The target was a GIY-YIG domain-containing protein from Alphaproteobacteria.

Target sequence: MRKPSSPEPAKREWFLYILECAGGRLYTGITLNLETRFEAHISGKGARFTRSYPPERIVFTCSFESRSEAQKAEYAVKRMPAAAKRQMIDEAAEENGLKIWANRKD

Starting nanobody, numbered sequentially along the chain: EVQLLESGGGEVQPGGSLRLSCAASGFTISYRPMSWYRQAPGKQREWVSTIFIGDVTKYAESVKGRFTISRDNAKNTLYLQMSSLRAEDTAVYYCAAARFFLPLDLARKPEAYKYWGQGTLVTVKP

Folding the sequences together gives this model.
Amino acid sequence: MRKPSSPEPAKREWFLYILECAGGRLYTGITLNLETRFEAHISGKGARFTRSYPPERIVFTCSFESRSEAQKAEYAVKRMPAAAKRQMIDEAAEENGLKIWANRKD
Amino acid sequence: EVQLLESGGGEVQPGGSLRLSCAASGFTISYRPMSWYRQAPGKQREWVSTIFIGDVTKYAESVKGRFTISRDNAKNTLYLQMSSLRAEDTAVYYCAAARFFLPLDLARKPEAYKYWGQGTLVTVKP
């Protein structure tokens, strides 16, 4: 078991995000900075998947207090049945009254 | 129709343990934030714990280390395992579900929850 690094006294938010890409394909990732990561994907520096299926927009985000928590969520999302993942995305879009979604760009 | 039904409350001596259950119907709990709240007589409803997608869990400081939130996706049921119970844990405990995923700071706000159970009473004897 690897020794943990020092505890974090104040948390940086880690984001889980889902991109809608060409052909309706979905890409799930995590990052500390949504804008920088999205720009990397658009410019072809993000991932082999998003070079093959160019990203069109961010369709889901949520935040976590640590990389480890974001990684657990990422693993769970990648294993979700496609229908459940699409429903989660649609519900997030329908409940647009929470302002955290309204500030994202694209 | 969406329904949340709590059970497992009762009387217990200080230091004792109880396990609360919240059976959900009309929706699937496996990927949405689910919370426990409690309300003591004469006090405001207070957040106890939330479980998020990926089974990421968070707890109020007053219960951390003593309570464990979990869920059984096959039974569509949320649990709260309570141990080392104290008199100040006496309250009606409520299960709550958000309509959609919430960030942590919103998950502590009762206004973010659409569905609530009827509550189950936990009494820790003096």
């Amino acid at each position: 078991m690897r020794k943990p690094s020092s505890p974090e006294p104040a948390k940086r938010e880690w984001f889980l995000y889902i991109l809608e890409c060409a052909g309706g394909r979905l890409y799930t990732g995590i990052t500390l900075n949504l804008e920088t990561r999205f720009e990397a994907h658009i410019s072809g520096k993000g991932a082999r998947f998003t070079r093959s299926y160019p990203p069109e927009r961010i369709v889901f985000t949520c935040s976590f207090e640590s990389r480890s928590e974001a990684q657990k969520a990422e693993y769970a999302v990648k294993r979700m049945p496609a229908a459940a993942k699409r429903q989660m995305i649609d519900e997030a879009a329908e409940e647009n009254g929470l302002k955290i979604w309204a500030n994202r760009k694209d | 129709e969406v329904q949340l039904l709590e059970s497992g409350g009762g009387e217990v001596q200080p230091g004792g343990s109880l396990r609360l259950s919240c059976a959900a119907s009309g929706f699937t709990i496996s990927y949405r934030p689910m919370s426990w709240y409690r309300q003591a007589p004469g006090k405001q409803r207070e957040w106890v714990s939330t479980i998020f997608i990926g089974d990421v869990t968070k707890y109020a400081e007053s219960v951390k280390g003593r309570f464990t939130i979990s869920r059984d996706n096959a039974k569509n049921t949320l649990y709260l395992q309570m141990s080392s119970l104290r008199a100040e844990d006496t309250a009606v405990y409520y299960c709550a579900a958000a309509r959609f995923f919430l960030p942590l700071d919103l998950a502590r706000k009762p206004e973010a929850y659409k569905y609530w159970g009827q509550g189950t009473l936990v009494t820790v004897k003096p």

All structures and binding changes were predicted computationally, and none was measured.

## Candidate 1: Y31F

Y31F removed the hydroxyl from the binder's CDR1 Tyr31, which lay against target Met80 and Ala84. The mutation was expected to reduce affinity, so the starting design remained the current lead. The variant could not be placed reliably on the target, leaving the hydroxyl's apparent value unexplained.

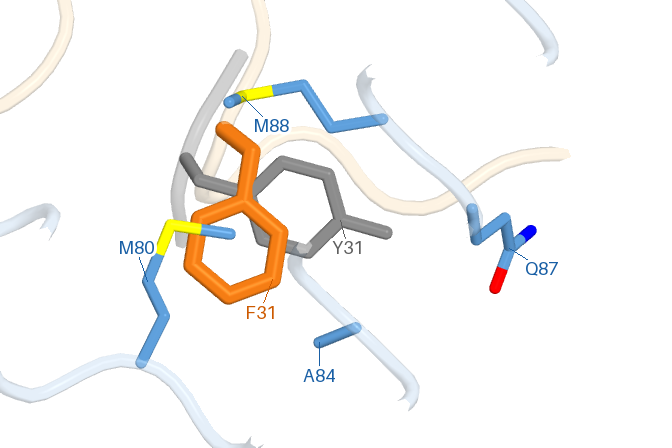
Y31F near target Met80, Ala84, Gln87 and Met88, with the old side chain gray, the new one orange and target residues blue. Each close-up shows one of several predicted models, with close polar atoms joined by dashes; the discussion ignores those that don't recur across predictions.

## Candidate 2: K58L and F100V

K58L replaced CDR2 Lys58, which formed salt bridges with target Glu65 and Glu69, while F100V shrank CDR3 Phe100, which rested on target Glu91. Affinity was expected to fall, and the pair was dropped. No dependable pose emerged. Losing the positive charge was a plausible cause, but the two effects could not be separated.

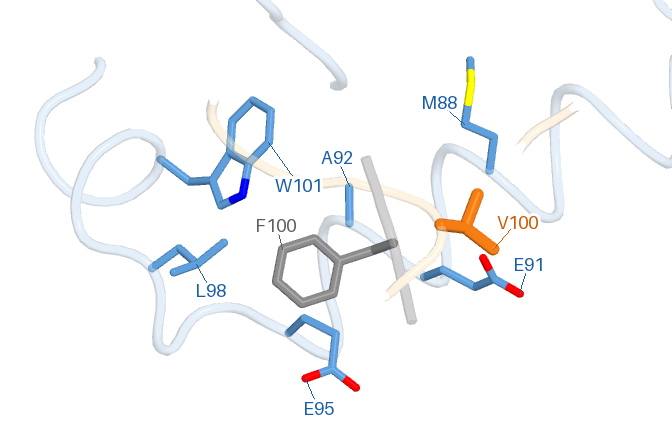
F100V laid onto the earlier pose, near target Met88, Glu91, Ala92 and Glu95.

## Candidate 3: Y31N

Y31N put a short amide in place of the binder ring that touched target Met80 and Ala84. This was expected to reduce affinity and was not kept. The binding geometry was uncertain, though asparagine probably covered this nonpolar patch less well.

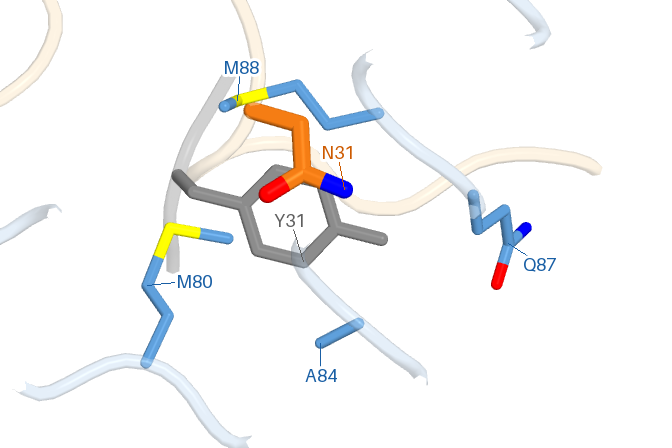
Y31N beside target Met80, Ala84, Gln87 and Met88.

## Candidate 4: F100I

F100I exchanged the binder ring resting on target Glu91 for a branched aliphatic side chain. It was expected to enhance affinity, and this candidate became the current lead.

Ile100 fitted against target Phe60, Glu91 and Ala92 and made a backbone hydrogen bond to Glu95. Binder Tyr31 left target Ala84 to pack and hydrogen-bond with Glu91, while binder Arg99 traded packing on target Glu95 for a hydrogen bond to Asn96. The smaller residue apparently let both loops settle better along this helix.

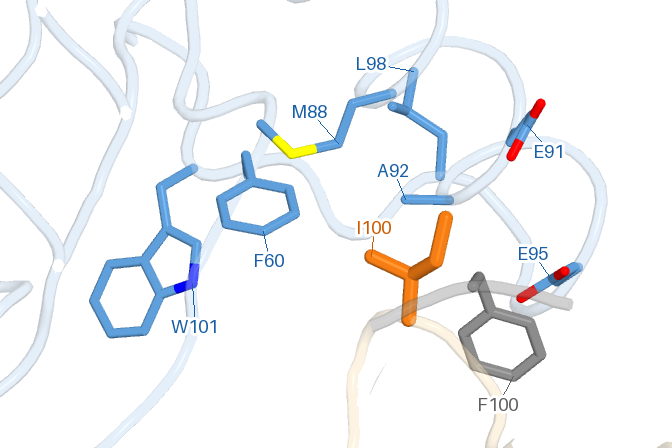
F100I among target Phe60, Met88, Glu91, Ala92 and Glu95.

## Candidate 5: Y31F and K114R

Y31F was combined with K114R in CDR3. Binder Tyr31 now touched target Met80, Met88 and Glu91 and hydrogen-bonded to Gln87 and Glu91, whereas binder Lys114 only grazed target Glu95. Together the mutations were expected to reduce affinity, and the current lead stood.

Phe31 retained the methionine contacts but lost the hydrogen bonds. Arg114 gained a salt bridge to target Glu95, and binder Arg99 shifted from target Asn96 back to Glu95. Since Y31F alone had also fared poorly, the missing hydroxyl was the likelier cause.

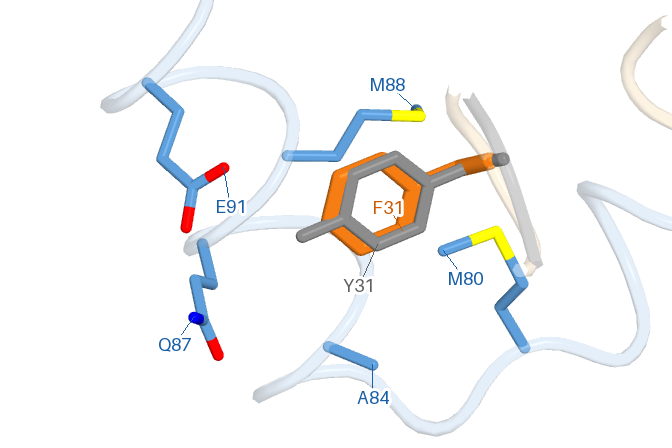
Y31F with target Met80, Gln87, Met88 and Glu91.

## Candidate 6: F101G

F101G removed a CDR3 side chain that contacted target Phe60, Thr61, Ala92 and Asn96. Enhanced affinity was expected, and the mutation joined F100I in the current lead.

Gly101 merely skimmed target Phe60, Thr61 and Cys62, but binder Ile100 added a backbone hydrogen bond to target Asn96, and binder Val56 reached target Lys72. Less bulk or more backbone freedom may have seated the loop better, even though binder Asp105 now approached the like-charged target Glu13.

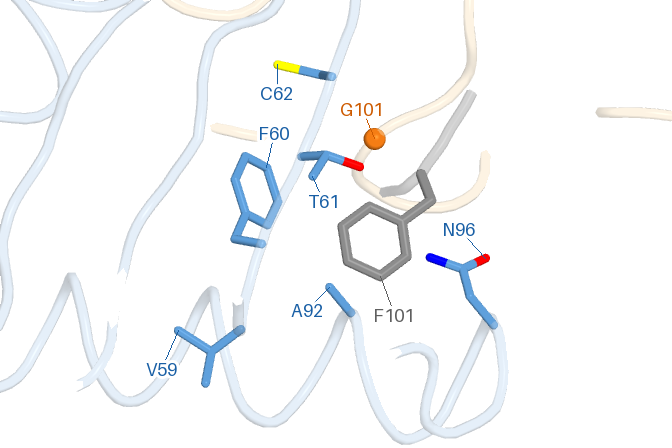
F101G near target Phe60, Thr61, Cys62, Ala92 and Asn96.

## Candidate 7: P103G

P103G replaced a rigid CDR3 proline that lightly touched target Ser63. Affinity was expected to stay about the same, so proline was retained. Glycine made similarly faint contact, suggesting that the ring contributed little.

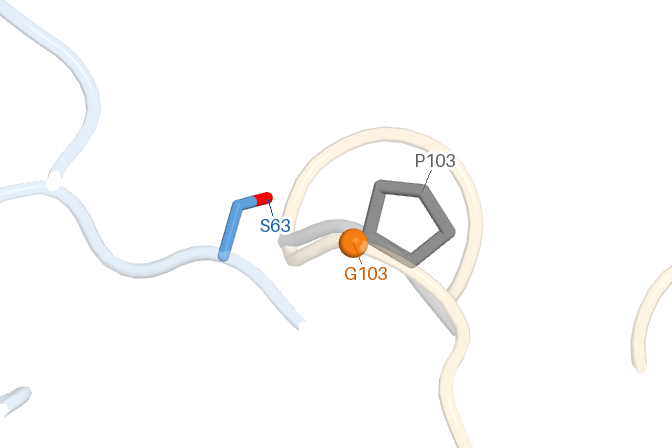
P103G beside target Ser63.

## Candidate 8: V56N

CDR2 Val56, nestled against target Phe64, Glu69 and Lys72, was made polar by V56N. The mutation was expected to reduce affinity sharply and was discarded.

Asn56 stayed against target Glu69 and hydrogen-bonded to Lys72, but left Phe64. Binder Tyr31 also lost its hydrogen bond to target Glu91, and binder Ile53 came off target Val77. The new polar bond seemed a poor substitute for hydrophobic packing.

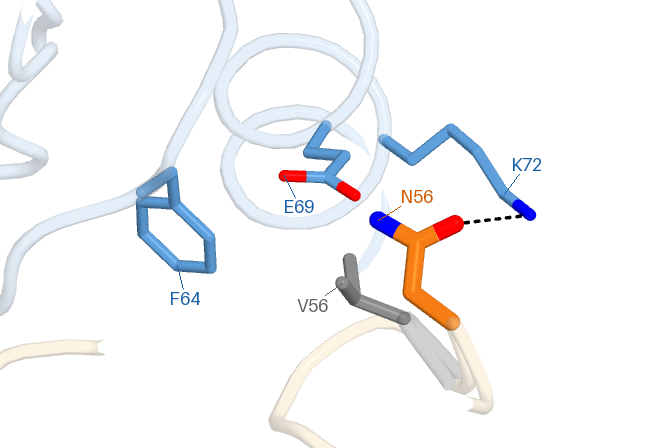
V56N among target Phe64, Glu69 and Lys72.

## Candidate 9: K58N and I100F

K58N removed the binder charge paired with target Glu65 and Glu69, and I100F restored the ring where Ile100 met target Phe60, Glu91 and Ala92. A large reduction in affinity was expected, and neither was adopted.

Asn58 scarcely reached target Glu65. Phe100 preserved isoleucine's contacts and added target Met88, but binder Tyr31 lost its hydrogen bonds to target Gln87 and Glu91. Both the missing salt bridges and crowding by the ring may have contributed.

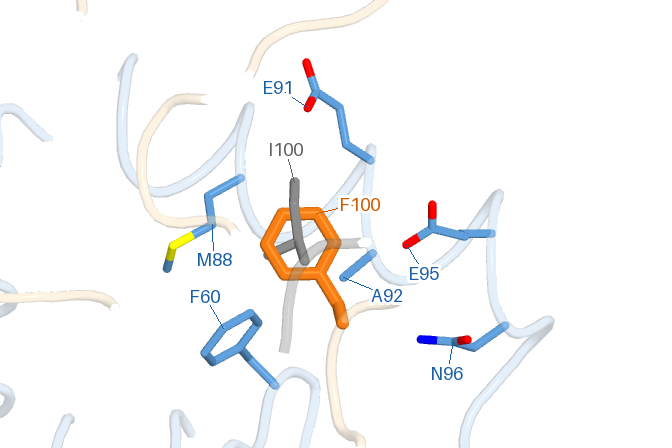
I100F with target Phe60, Met88, Glu91, Ala92, Glu95 and Asn96.

## Candidate 10: Y31T

Y31T shortened the binder residue spanning target Met80, Gln87, Met88 and Glu91. It was expected to reduce affinity greatly, so tyrosine stayed. Thr31 touched only target Met88. Although threonine also carries a hydroxyl, it was presumably too short to reach tyrosine's hydrogen-bond partners.

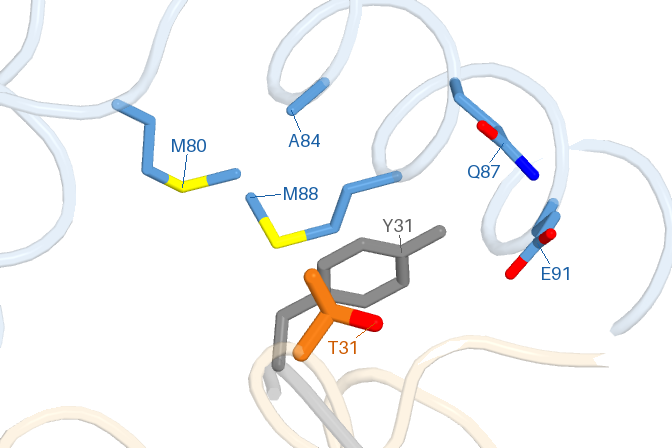
Y31T near target Met80, Gln87, Met88 and Glu91.

## Candidate 11: K58T

K58T changed only the binder lysine that bridged to target Glu65 and Glu69. With affinity expected to decline, the current lead was unchanged. Thr58 had no stable contact with the target, and binder Leu104 slipped off target Phe64. This supported a need for a long, positive side chain opposite the acidic pair.

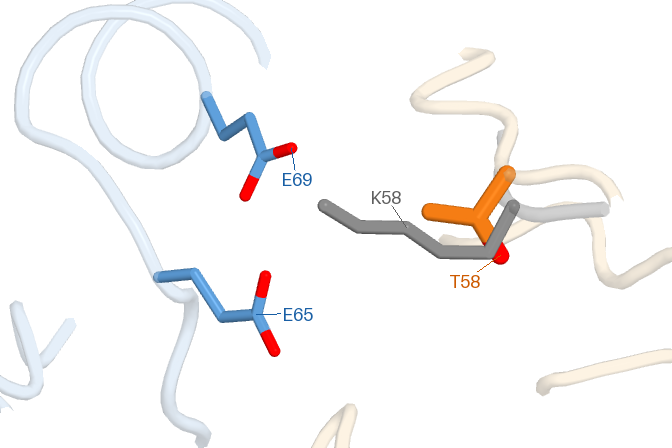
K58T opposite target Glu65 and Glu69.

## Candidate 12: Y31E

Y31E introduced an acid where binder Tyr31 covered target Met80 and Met88 and bonded to Gln87 and Glu91. It was expected to reduce affinity severely and was rejected. No trustworthy pose was obtained, but a carboxylate would plausibly suit neither the methionines nor the negative charge of target Glu91.

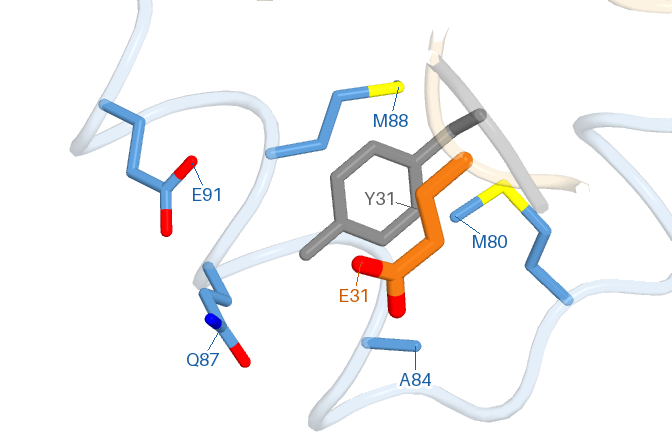
Y31E beside target Met80, Gln87, Met88 and Glu91.

## Candidate 13: I53A and L104D

I53A trimmed CDR2 Ile53, which touched target Val77, and L104D replaced CDR3 Leu104, which lay on target Phe64 and Glu65. Expected affinity dropped steeply, and both were set aside. The modelled complex was too uncertain to interpret. Lost hydrophobic contact at either position, or repulsion between Asp104 and target Glu65, could have been responsible.

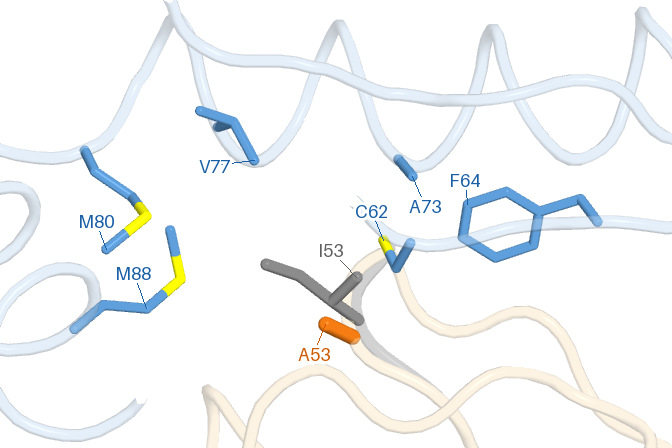
I53A laid onto the earlier pose, near target Phe64, Ala73, Val77 and Met80.

## Candidate 14: L104I and D105S

L104I reshaped the binder side chain on target Phe64 and Glu65, while D105S neutralized the binder acid near target Glu13. The pair was expected to enhance affinity and was carried into the current lead.

Ile104 packed against target Ser63, Phe64 and Glu65, and its backbone hydrogen-bonded to that of Ser63. Ser105 bonded to target Glu13, and binder Phe52 gained contact with target Phe64. Closer pairing with the target strand and relief of charge repulsion were both plausible reasons, and neither mutation was tested alone.

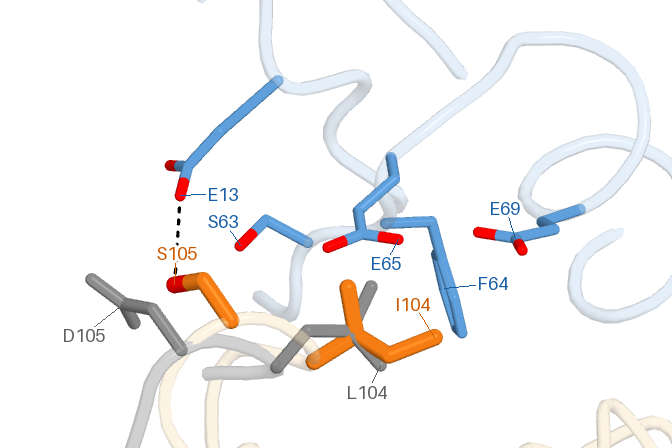
L104I and D105S with target Glu13, Ser63, Phe64 and Glu65.

## Candidate 15: V56Y

V56Y placed a large aromatic residue where binder Val56 met target Phe64, Glu69 and Lys72. This was expected to reduce affinity substantially, and valine was kept.

Tyr56 packed and hydrogen-bonded with target Glu69 alone. Binder Phe52 lost target Phe64, and binder Arg99 lost its bond to target Asn96. Taken with V56N, this suggested that the site preferred a compact nonpolar group.

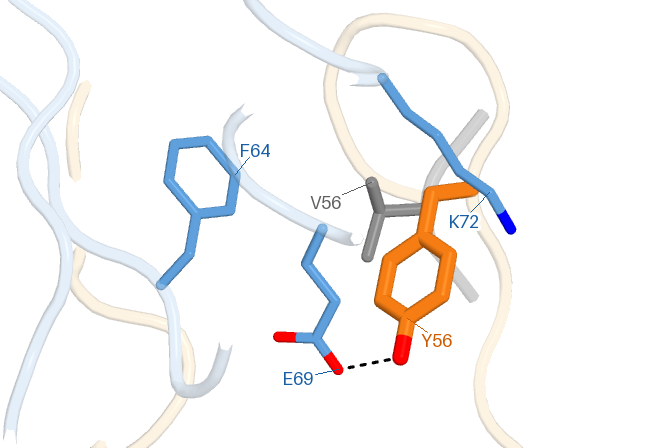
V56Y among target Phe64, Glu69 and Lys72.

## Candidate 16: K114R

K114R altered binder Lys114, which by now packed against target Glu95 and formed a salt bridge with it. Little change in affinity was expected, and lysine remained. Arg114 only brushed that glutamate, but new packing of binder Ile53 on target Met88 and binder Arg99 on target Asn96 may have compensated.

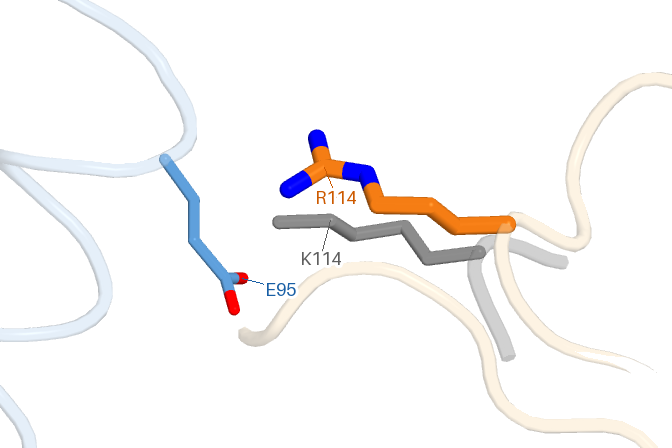
K114R beside target Glu95.

## Candidate 17: G54P and S105R

G54P stiffened a CDR2 glycine that skirted target Lys72, Ala73 and Ala76, and S105R replaced the binder serine bonded to target Glu13. The combination was expected to reduce affinity markedly and went no further.

Pro54 packed against target Ala76, and Arg105 formed a salt bridge with target Glu13. Binder Ile53 moved from target Val77 to Phe60, while binder Val56 gained target Ala73. These mostly favorable-looking contacts did not explain the result, although proline may have distorted CDR2.

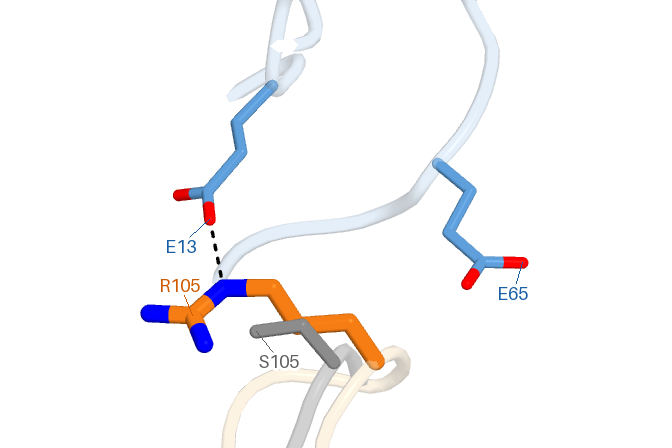
S105R near target Glu13 and Glu65.

## Candidate 18: G101H

G101H returned a ring to binder position 101, where glycine lay lightly over target Phe60, Thr61 and Cys62. Strongly reduced affinity was expected, so glycine was retained.

His101 made only marginal contact with target Thr61 and Glu95. The backbone hydrogen bonds from binder Ile100 to target Asn96 and from binder Ile104 to target Ser63 disappeared. As with phenylalanine, bulk here probably kept CDR3 from seating closely.

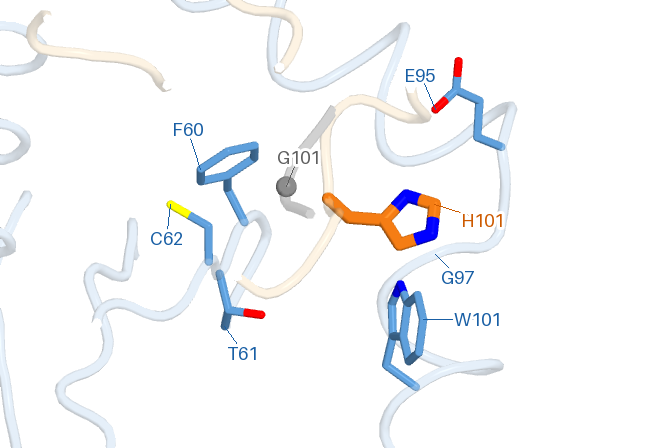
G101H near target Phe60, Thr61, Cys62 and Glu95.

## The final design

Candidate 14 was the best overall, carrying F100I, F101G, L104I and D105S. Its interface was predicted with confidence, and these mutations together were expected to enhance affinity greatly over the starting nanobody.

Final sequence: EVQLLESGGGEVQPGGSLRLSCAASGFTISYRPMSWYRQAPGKQREWVSTIFIGDVTKYAESVKGRFTISRDNAKNTLYLQMSSLRAEDTAVYYCAAARIGLPISLARKPEAYKYWGQGTLVTVKP

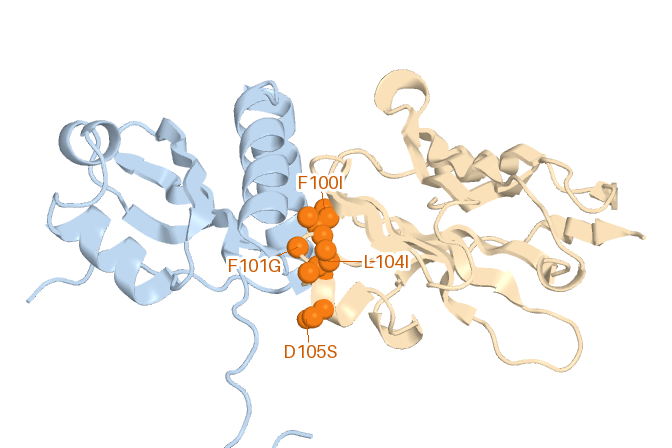
The whole final complex, with the target pale blue, the binder pale orange and side chains that differ from the start as orange spheres.

## What the target wanted from a binder

Along the target helix bearing Gln87 to Asn96, the predictions favored tyrosine at binder position 31, combining ring packing with a far-reaching hydroxyl, and isoleucine over phenylalanine at 100. Binder Arg32 and Lys114 supplied salt bridges to this helix's glutamates, and Arg99 bonded to target Asn96, though removing these charges was never tested.

Around target Phe64, the predictions favored a compact hydrophobic valine at binder position 56, alongside Phe52 and Ile104, with Lys58 facing target Glu65 and Glu69. Binder Ile53 extended the nonpolar contact to target Val77. In CDR3, Gly101 appeared to make room for backbone hydrogen bonds, and Ile104 with neutral Ser105 was favored as a pair.

The predictions argued against replacing binder Tyr31, neutralizing Lys58, putting polar or bulky groups at 56, and placing rings at 101. Less certainly, they disfavored acids facing the target's glutamates and proline at 54. A new hydrogen bond or salt bridge did not by itself raise expected affinity, especially where established contacts were lost.